Reading a minibinder's interface with a TonB domain

A methionine flanked by two prolines marks this site, in a loop that lies beside a beta strand. The target is a bacterial TonB C-terminal domain-containing protein, and the binder has 90 residues. All structures and effects here are computed predictions, not measurements.

Target sequence: MTNLALLPMPVPSKVRPYTLVAVFEVDEQGHAKLLHFNESKDASYNKKIRAMLAEIRFRPATKPDGTPVRDTTSIVAEARL

Starting binder: GRKLEFRFTFEQKNPVALRRNAARLRRILREFRRQHPEVEAFPEADVDRGTLSIYLRVPASMSEARIEEIFRRLFRFLAERDPYLNVNAQ

The starting binder cannot be placed on the target with confidence. Every substitution is in the binder and is made on the best design so far.

After F6L, does the binder bind more or less avidly? Prediction: apparently neither. Shrinking this first-strand side chain leaves the placement just as uncertain, and F6 stays.

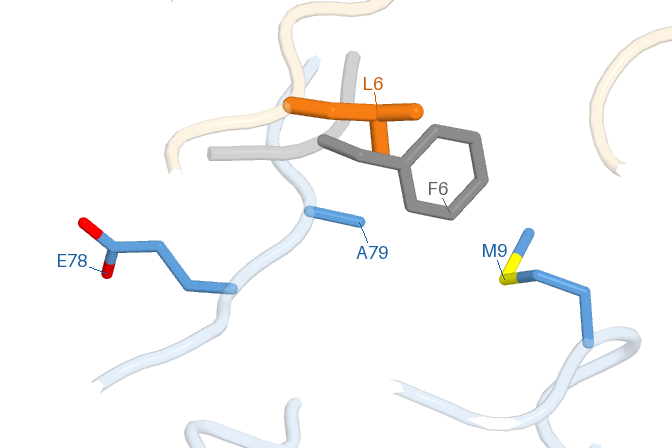
F6L near target M9, E78 and A79, with the old side chain gray, the new one orange and target residues blue. Here and below, any dashes link polar atoms that lie close in one sampled model; the description keeps to bonds found in a majority of the models.

Does V87F reduce affinity? Prediction: no, it raises it greatly, and V87F is carried forward. The binder now has a defined position, yet this loop phenylalanine makes no steady target contact, so its contacts do not explain the gain.

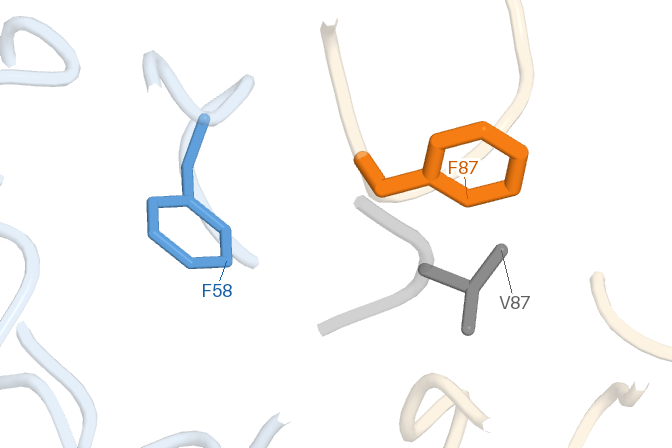
V87F near target F58, with the old binder laid onto the new pose.

Does F8L affect binding? Prediction: it seems to; binding weakens, and F8 stays. In the first strand, leucine keeps phenylalanine's contacts with target L6 and A77 and adds I75. However, binder F10 loses target L6 and binder I67 loses target M9, which may account for the cost.

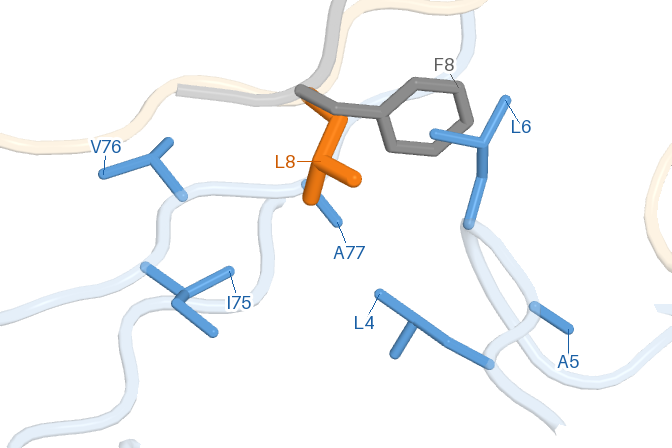
F8L beside target L6, I75 and A77.

Is the F8M, E11T, E68W variant likely to gain or lose affinity? Prediction: likely to lose a great deal, so it is dropped. No reliable placement remains. Previously, binder F8 lay against target L6 and A77, E11 hydrogen-bonded to target T73 and S74, and E68 to the target's M9 backbone. Any of these changes could be responsible.

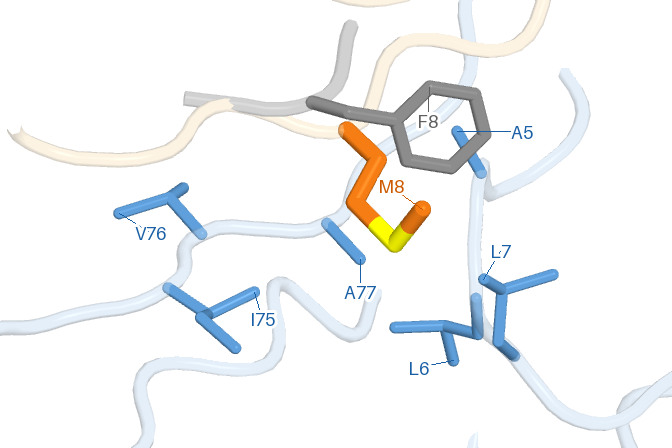
F8M beside target L6, I75 and A77.

Does the L4W, F8L, F75N variant bind less well than the best design so far? Prediction: no, it binds better, and all three are kept. The pose shifts. In the first strand, binder W4 reaches target M9, A79, R80 and L81, where leucine met only L81, while L8 now sits against target L4, A5 and I75. On the second helix, N75 trades phenylalanine's contact with target L6 for packing on target L4 and hydrogen bonds to the N3 and L4 backbone. An amide suits exposed backbone, though no single substitution can claim the gain.

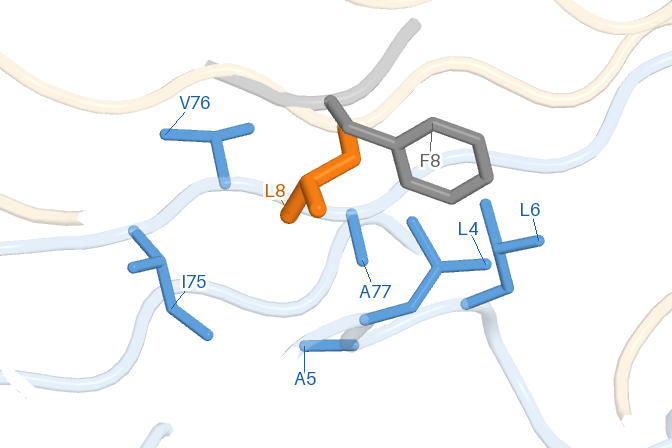
F8L among target L4, A5, L6, I75 and A77.

Which way does affinity move with L8M, I67L and Y84M? Prediction: essentially nowhere, and none is kept. Binder M8 exchanges target I75 for L6, while positions 67 and 84 still touch target M9 and R59, respectively. Binder E68 loses its hydrogen bond to target M9 without evident net cost.

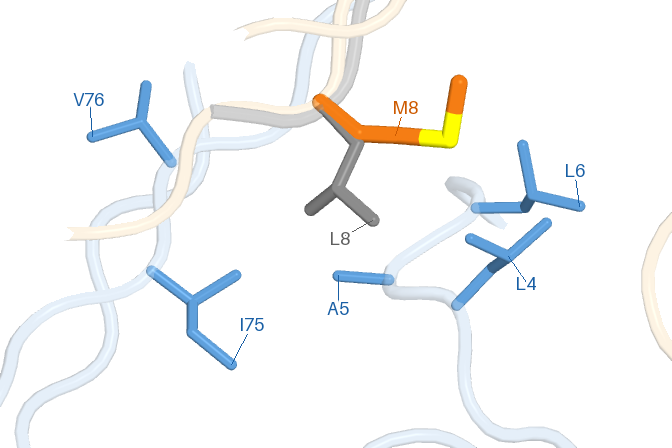
L8M beside target L4, A5, L6 and I75.

After R7H, N75H and A79I, does the binder bind more or less avidly? Prediction: far less avidly, and the variant is discarded. Binder H7 keeps the backbone pairing with target E78, but a hydrogen bond replaces arginine's salt bridge. H75 still touches target L4 without asparagine's backbone bonds, and I79 only grazes target M1. The lost polar interactions are plausible causes.

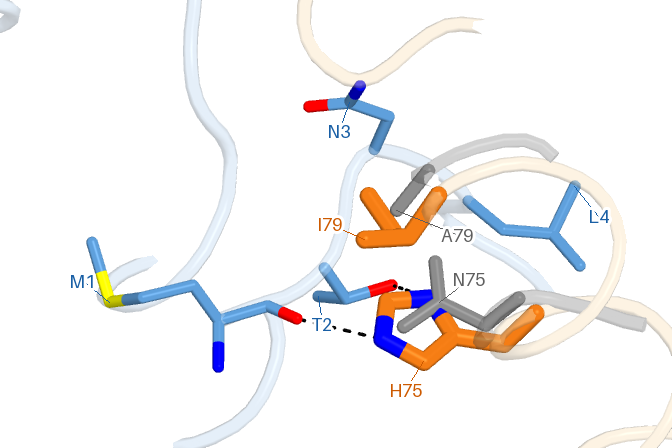
N75H and A79I beside target M1, T2, N3 and L4.

Do F6R, I54F and N75T together reduce affinity? Prediction: yes, sharply, and they are rejected. The binder's position becomes uncertain. Arginine puts a charge where binder F6 met nonpolar target M9 and A79, phenylalanine adds bulk where I54 brushed target L4, and threonine may not reach the backbone that N75 bonded.

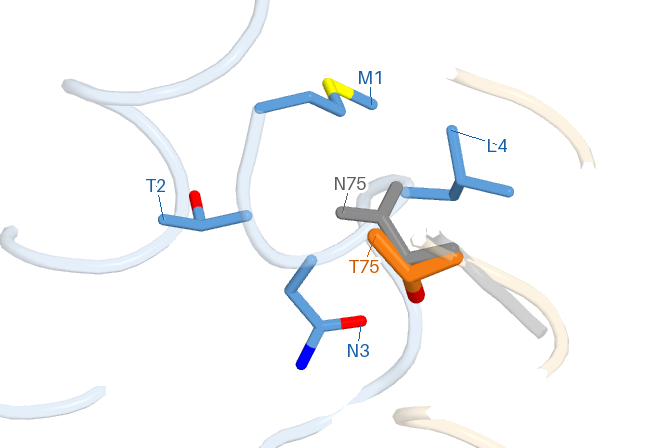
N75T near target M1, T2, N3 and L4.

Does P43A affect binding? Prediction: it doesn't appear to, and P43 stays. Neither residue at this second-strand position makes steady contact with the target.

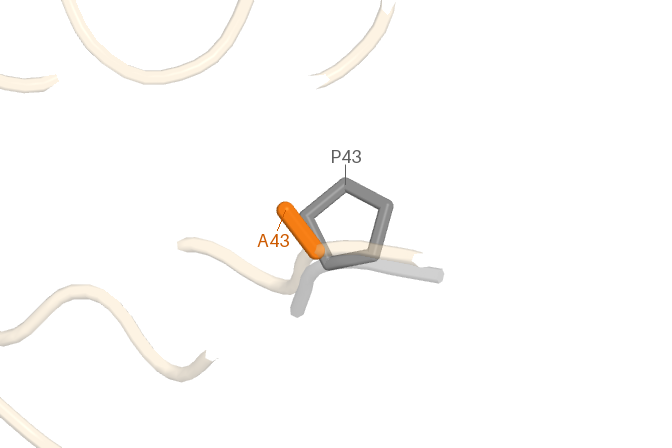
P43A, with no target residue close enough to draw.

Is the E11H, N75L variant likely to gain or lose affinity? Prediction: likely to lose heavily, so it is set aside. Binder position 11 moves its hydrogen bond from target T73 to S74. L75 still rests on target L4, but its hydrocarbon side chain cannot bond to the backbone. This suggests that asparagine's polarity matters, although E11H may contribute.

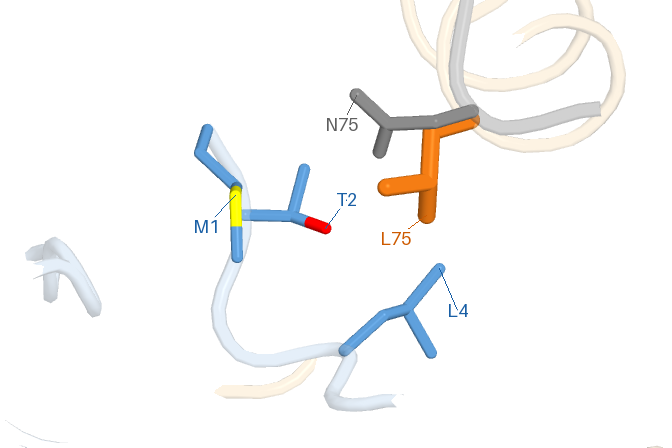
N75L near target M1, T2 and L4, with the old binder laid onto the new pose.

Does the Q90F variant bind less well than the best design so far? Prediction: no, about as well, and Q90 stays. The binder's terminal glutamine lies against target A61, whereas phenylalanine only skims target R59 through T62, apparently finding no pocket.

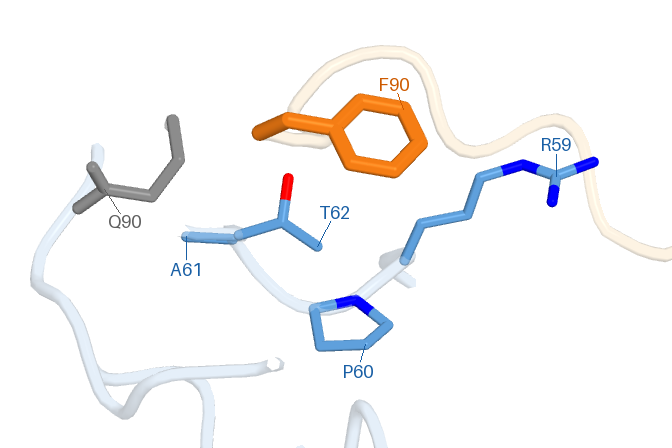
Q90F near target R59 through T62, with the old binder laid onto the new pose.

Which way does affinity move with W4L, N21R and N75F? Prediction: steeply downward, and none is kept. Leucine at binder position 4 retains only target L81. R21, on the first helix, brings a positive charge close to target R59, where asparagine had no steady contact. F75 covers target L4, A5 and L6 but forfeits the backbone bonds. Each could hurt.

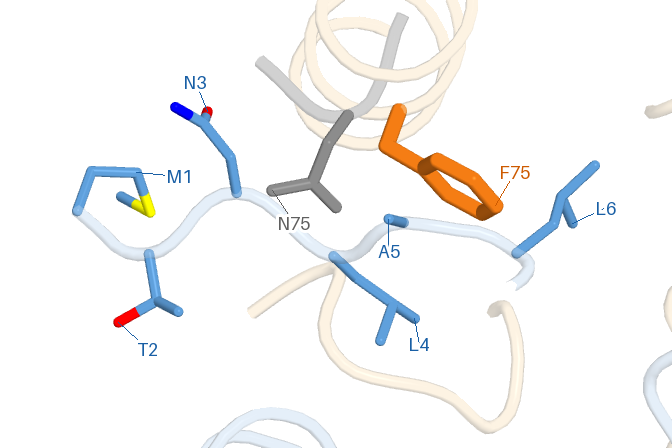
N75F beside target N3, L4, A5 and L6.

After W4I, I67F and N86A, does the binder bind more or less avidly? Prediction: less avidly, so the variant is dropped. Binder I4 also holds only target L81, suggesting that tryptophan's broad ring is useful. F67 keeps target M9, but binder E68 and F71 lose it. In the loop, A86 merely brushes target R57 through R59, where asparagine rested on F58.

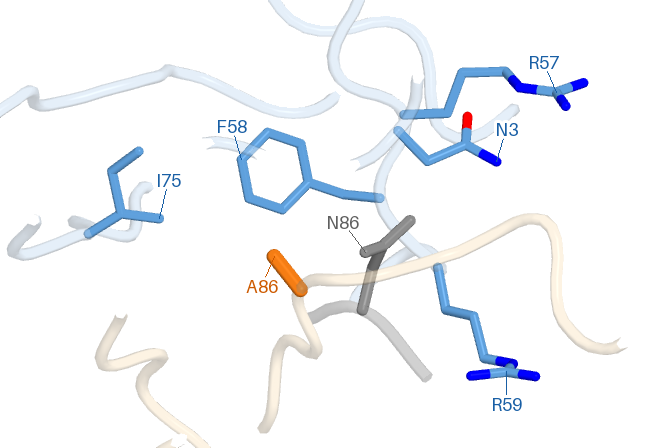
N86A near target R57, F58 and R59.

Do F6M and L8M together reduce affinity? Prediction: yes, and both are rejected. Binder M6 keeps target A79 but loses M9, while M8 again exchanges target I75 for L6. Since L8M appeared in an earlier neutral variant, losing the F6 ring is the likelier cause, though this is not isolated.

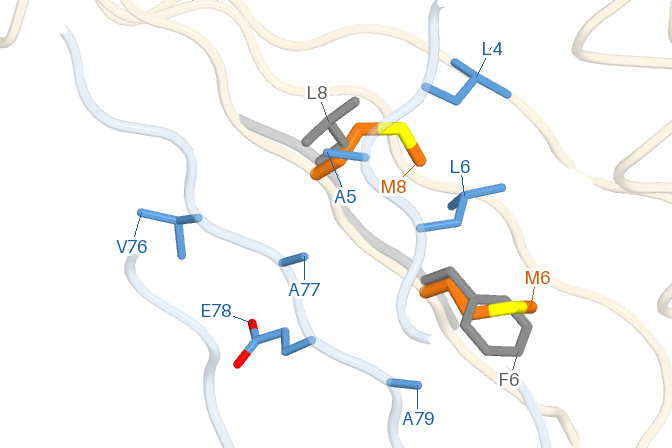
L8M and F6M beside target L4, A5, L6 and A79.

Do F10Y and L74F affect binding? Prediction: they don't appear to, and neither is kept. Either ring at binder position 10 only grazes target S74 and I75, and position 74 switches from target L4 to L6. New contacts from binder Y84 to target R57 and F58 may offset lost hydrogen bonds from binder E68 to target M9 and binder N75 to target N3.

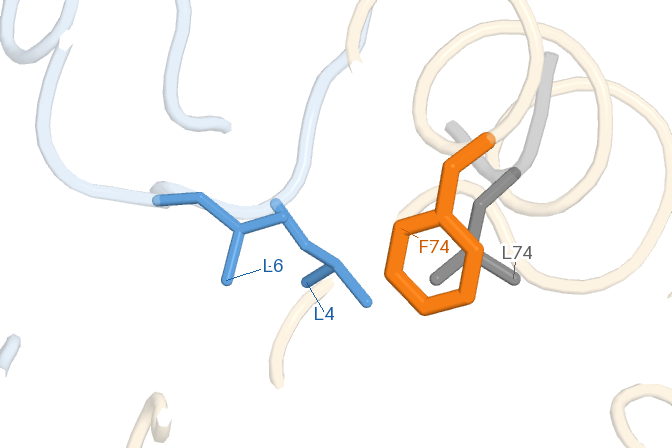
L74F beside target L4 and L6.

Is the L8N, L78W variant likely to gain or lose affinity? Prediction: likely neither, so the best design so far stands. Binder N8 gives up target L4 and I75 but hydrogen-bonds to the target's A5 backbone, perhaps compensating. Tryptophan at helix position 78 touches target L4, as leucine did.

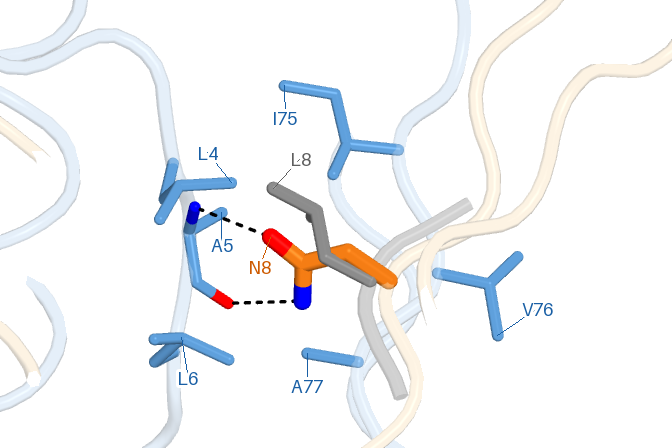
L8N beside target L4, A5 and I75.

Does the E5Q, A79L variant bind less well than the best design so far? Prediction: no, it binds better, and both are kept. Binder position 5 pairs with target R80 through the backbone, which either side chain allows. On the second helix, L79 reaches target N3, where alanine had no steady contact. That added packing may help, but the two effects are not separated.

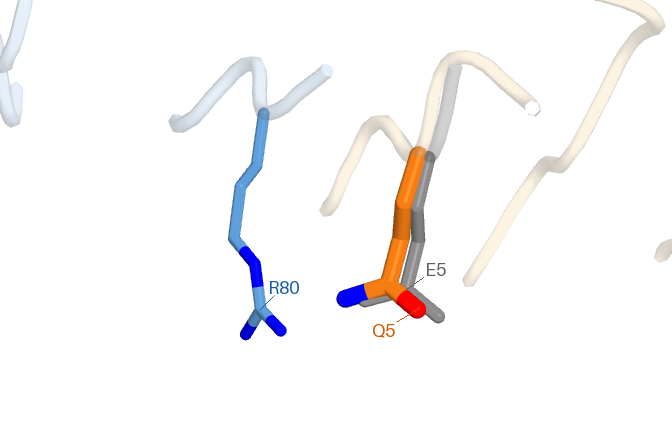
E5Q beside target R80.

This variant is the overall best. It carries L4W, E5Q, F8L, F75N, A79L and V87F, has a confidently modelled interface, and is predicted to bind far better than the start.

Final binder: GRKWQFRLTFEQKNPVALRRNAARLRRILREFRRQHPEVEAFPEADVDRGTLSIYLRVPASMSEARIEEIFRRLNRFLLERDPYLNFNAQ

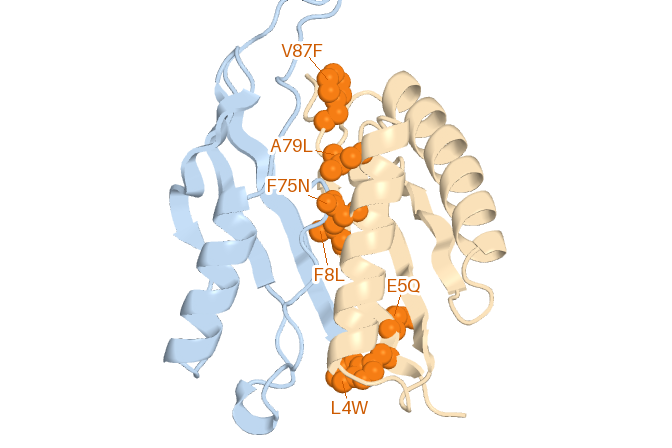
The final complex, with the target pale blue, the binder pale orange and side chains that differ from the start as orange spheres.

The predictions favor a binder that pairs with the target's strand while gripping its N-terminal loop. Binder positions 5, 7 and 9 make backbone bonds to target R80, E78 and V76, supported by a salt bridge from binder R7 to target E78 and hydrogen bonds from binder E11 to target T73 and S74. Large aromatics at binder positions 4 and 6 cover target M9 and A79. On the helix, nonpolar side chains at 67 and 71 meet target M9, and those at 74 and 78 meet target L4. Binder F87 is favored too, for reasons its contacts leave open.

At binder position 75, the predictions favor asparagine, which finally bonds to the backbone of target M1, N3 and L4, with L79 nearby on target N3. Every variant replacing that asparagine fares far worse, although each carries other substitutions. With the same caution, the predictions argue against shrinking binder W4, removing the F6 ring, or placing positive charge beside target R59.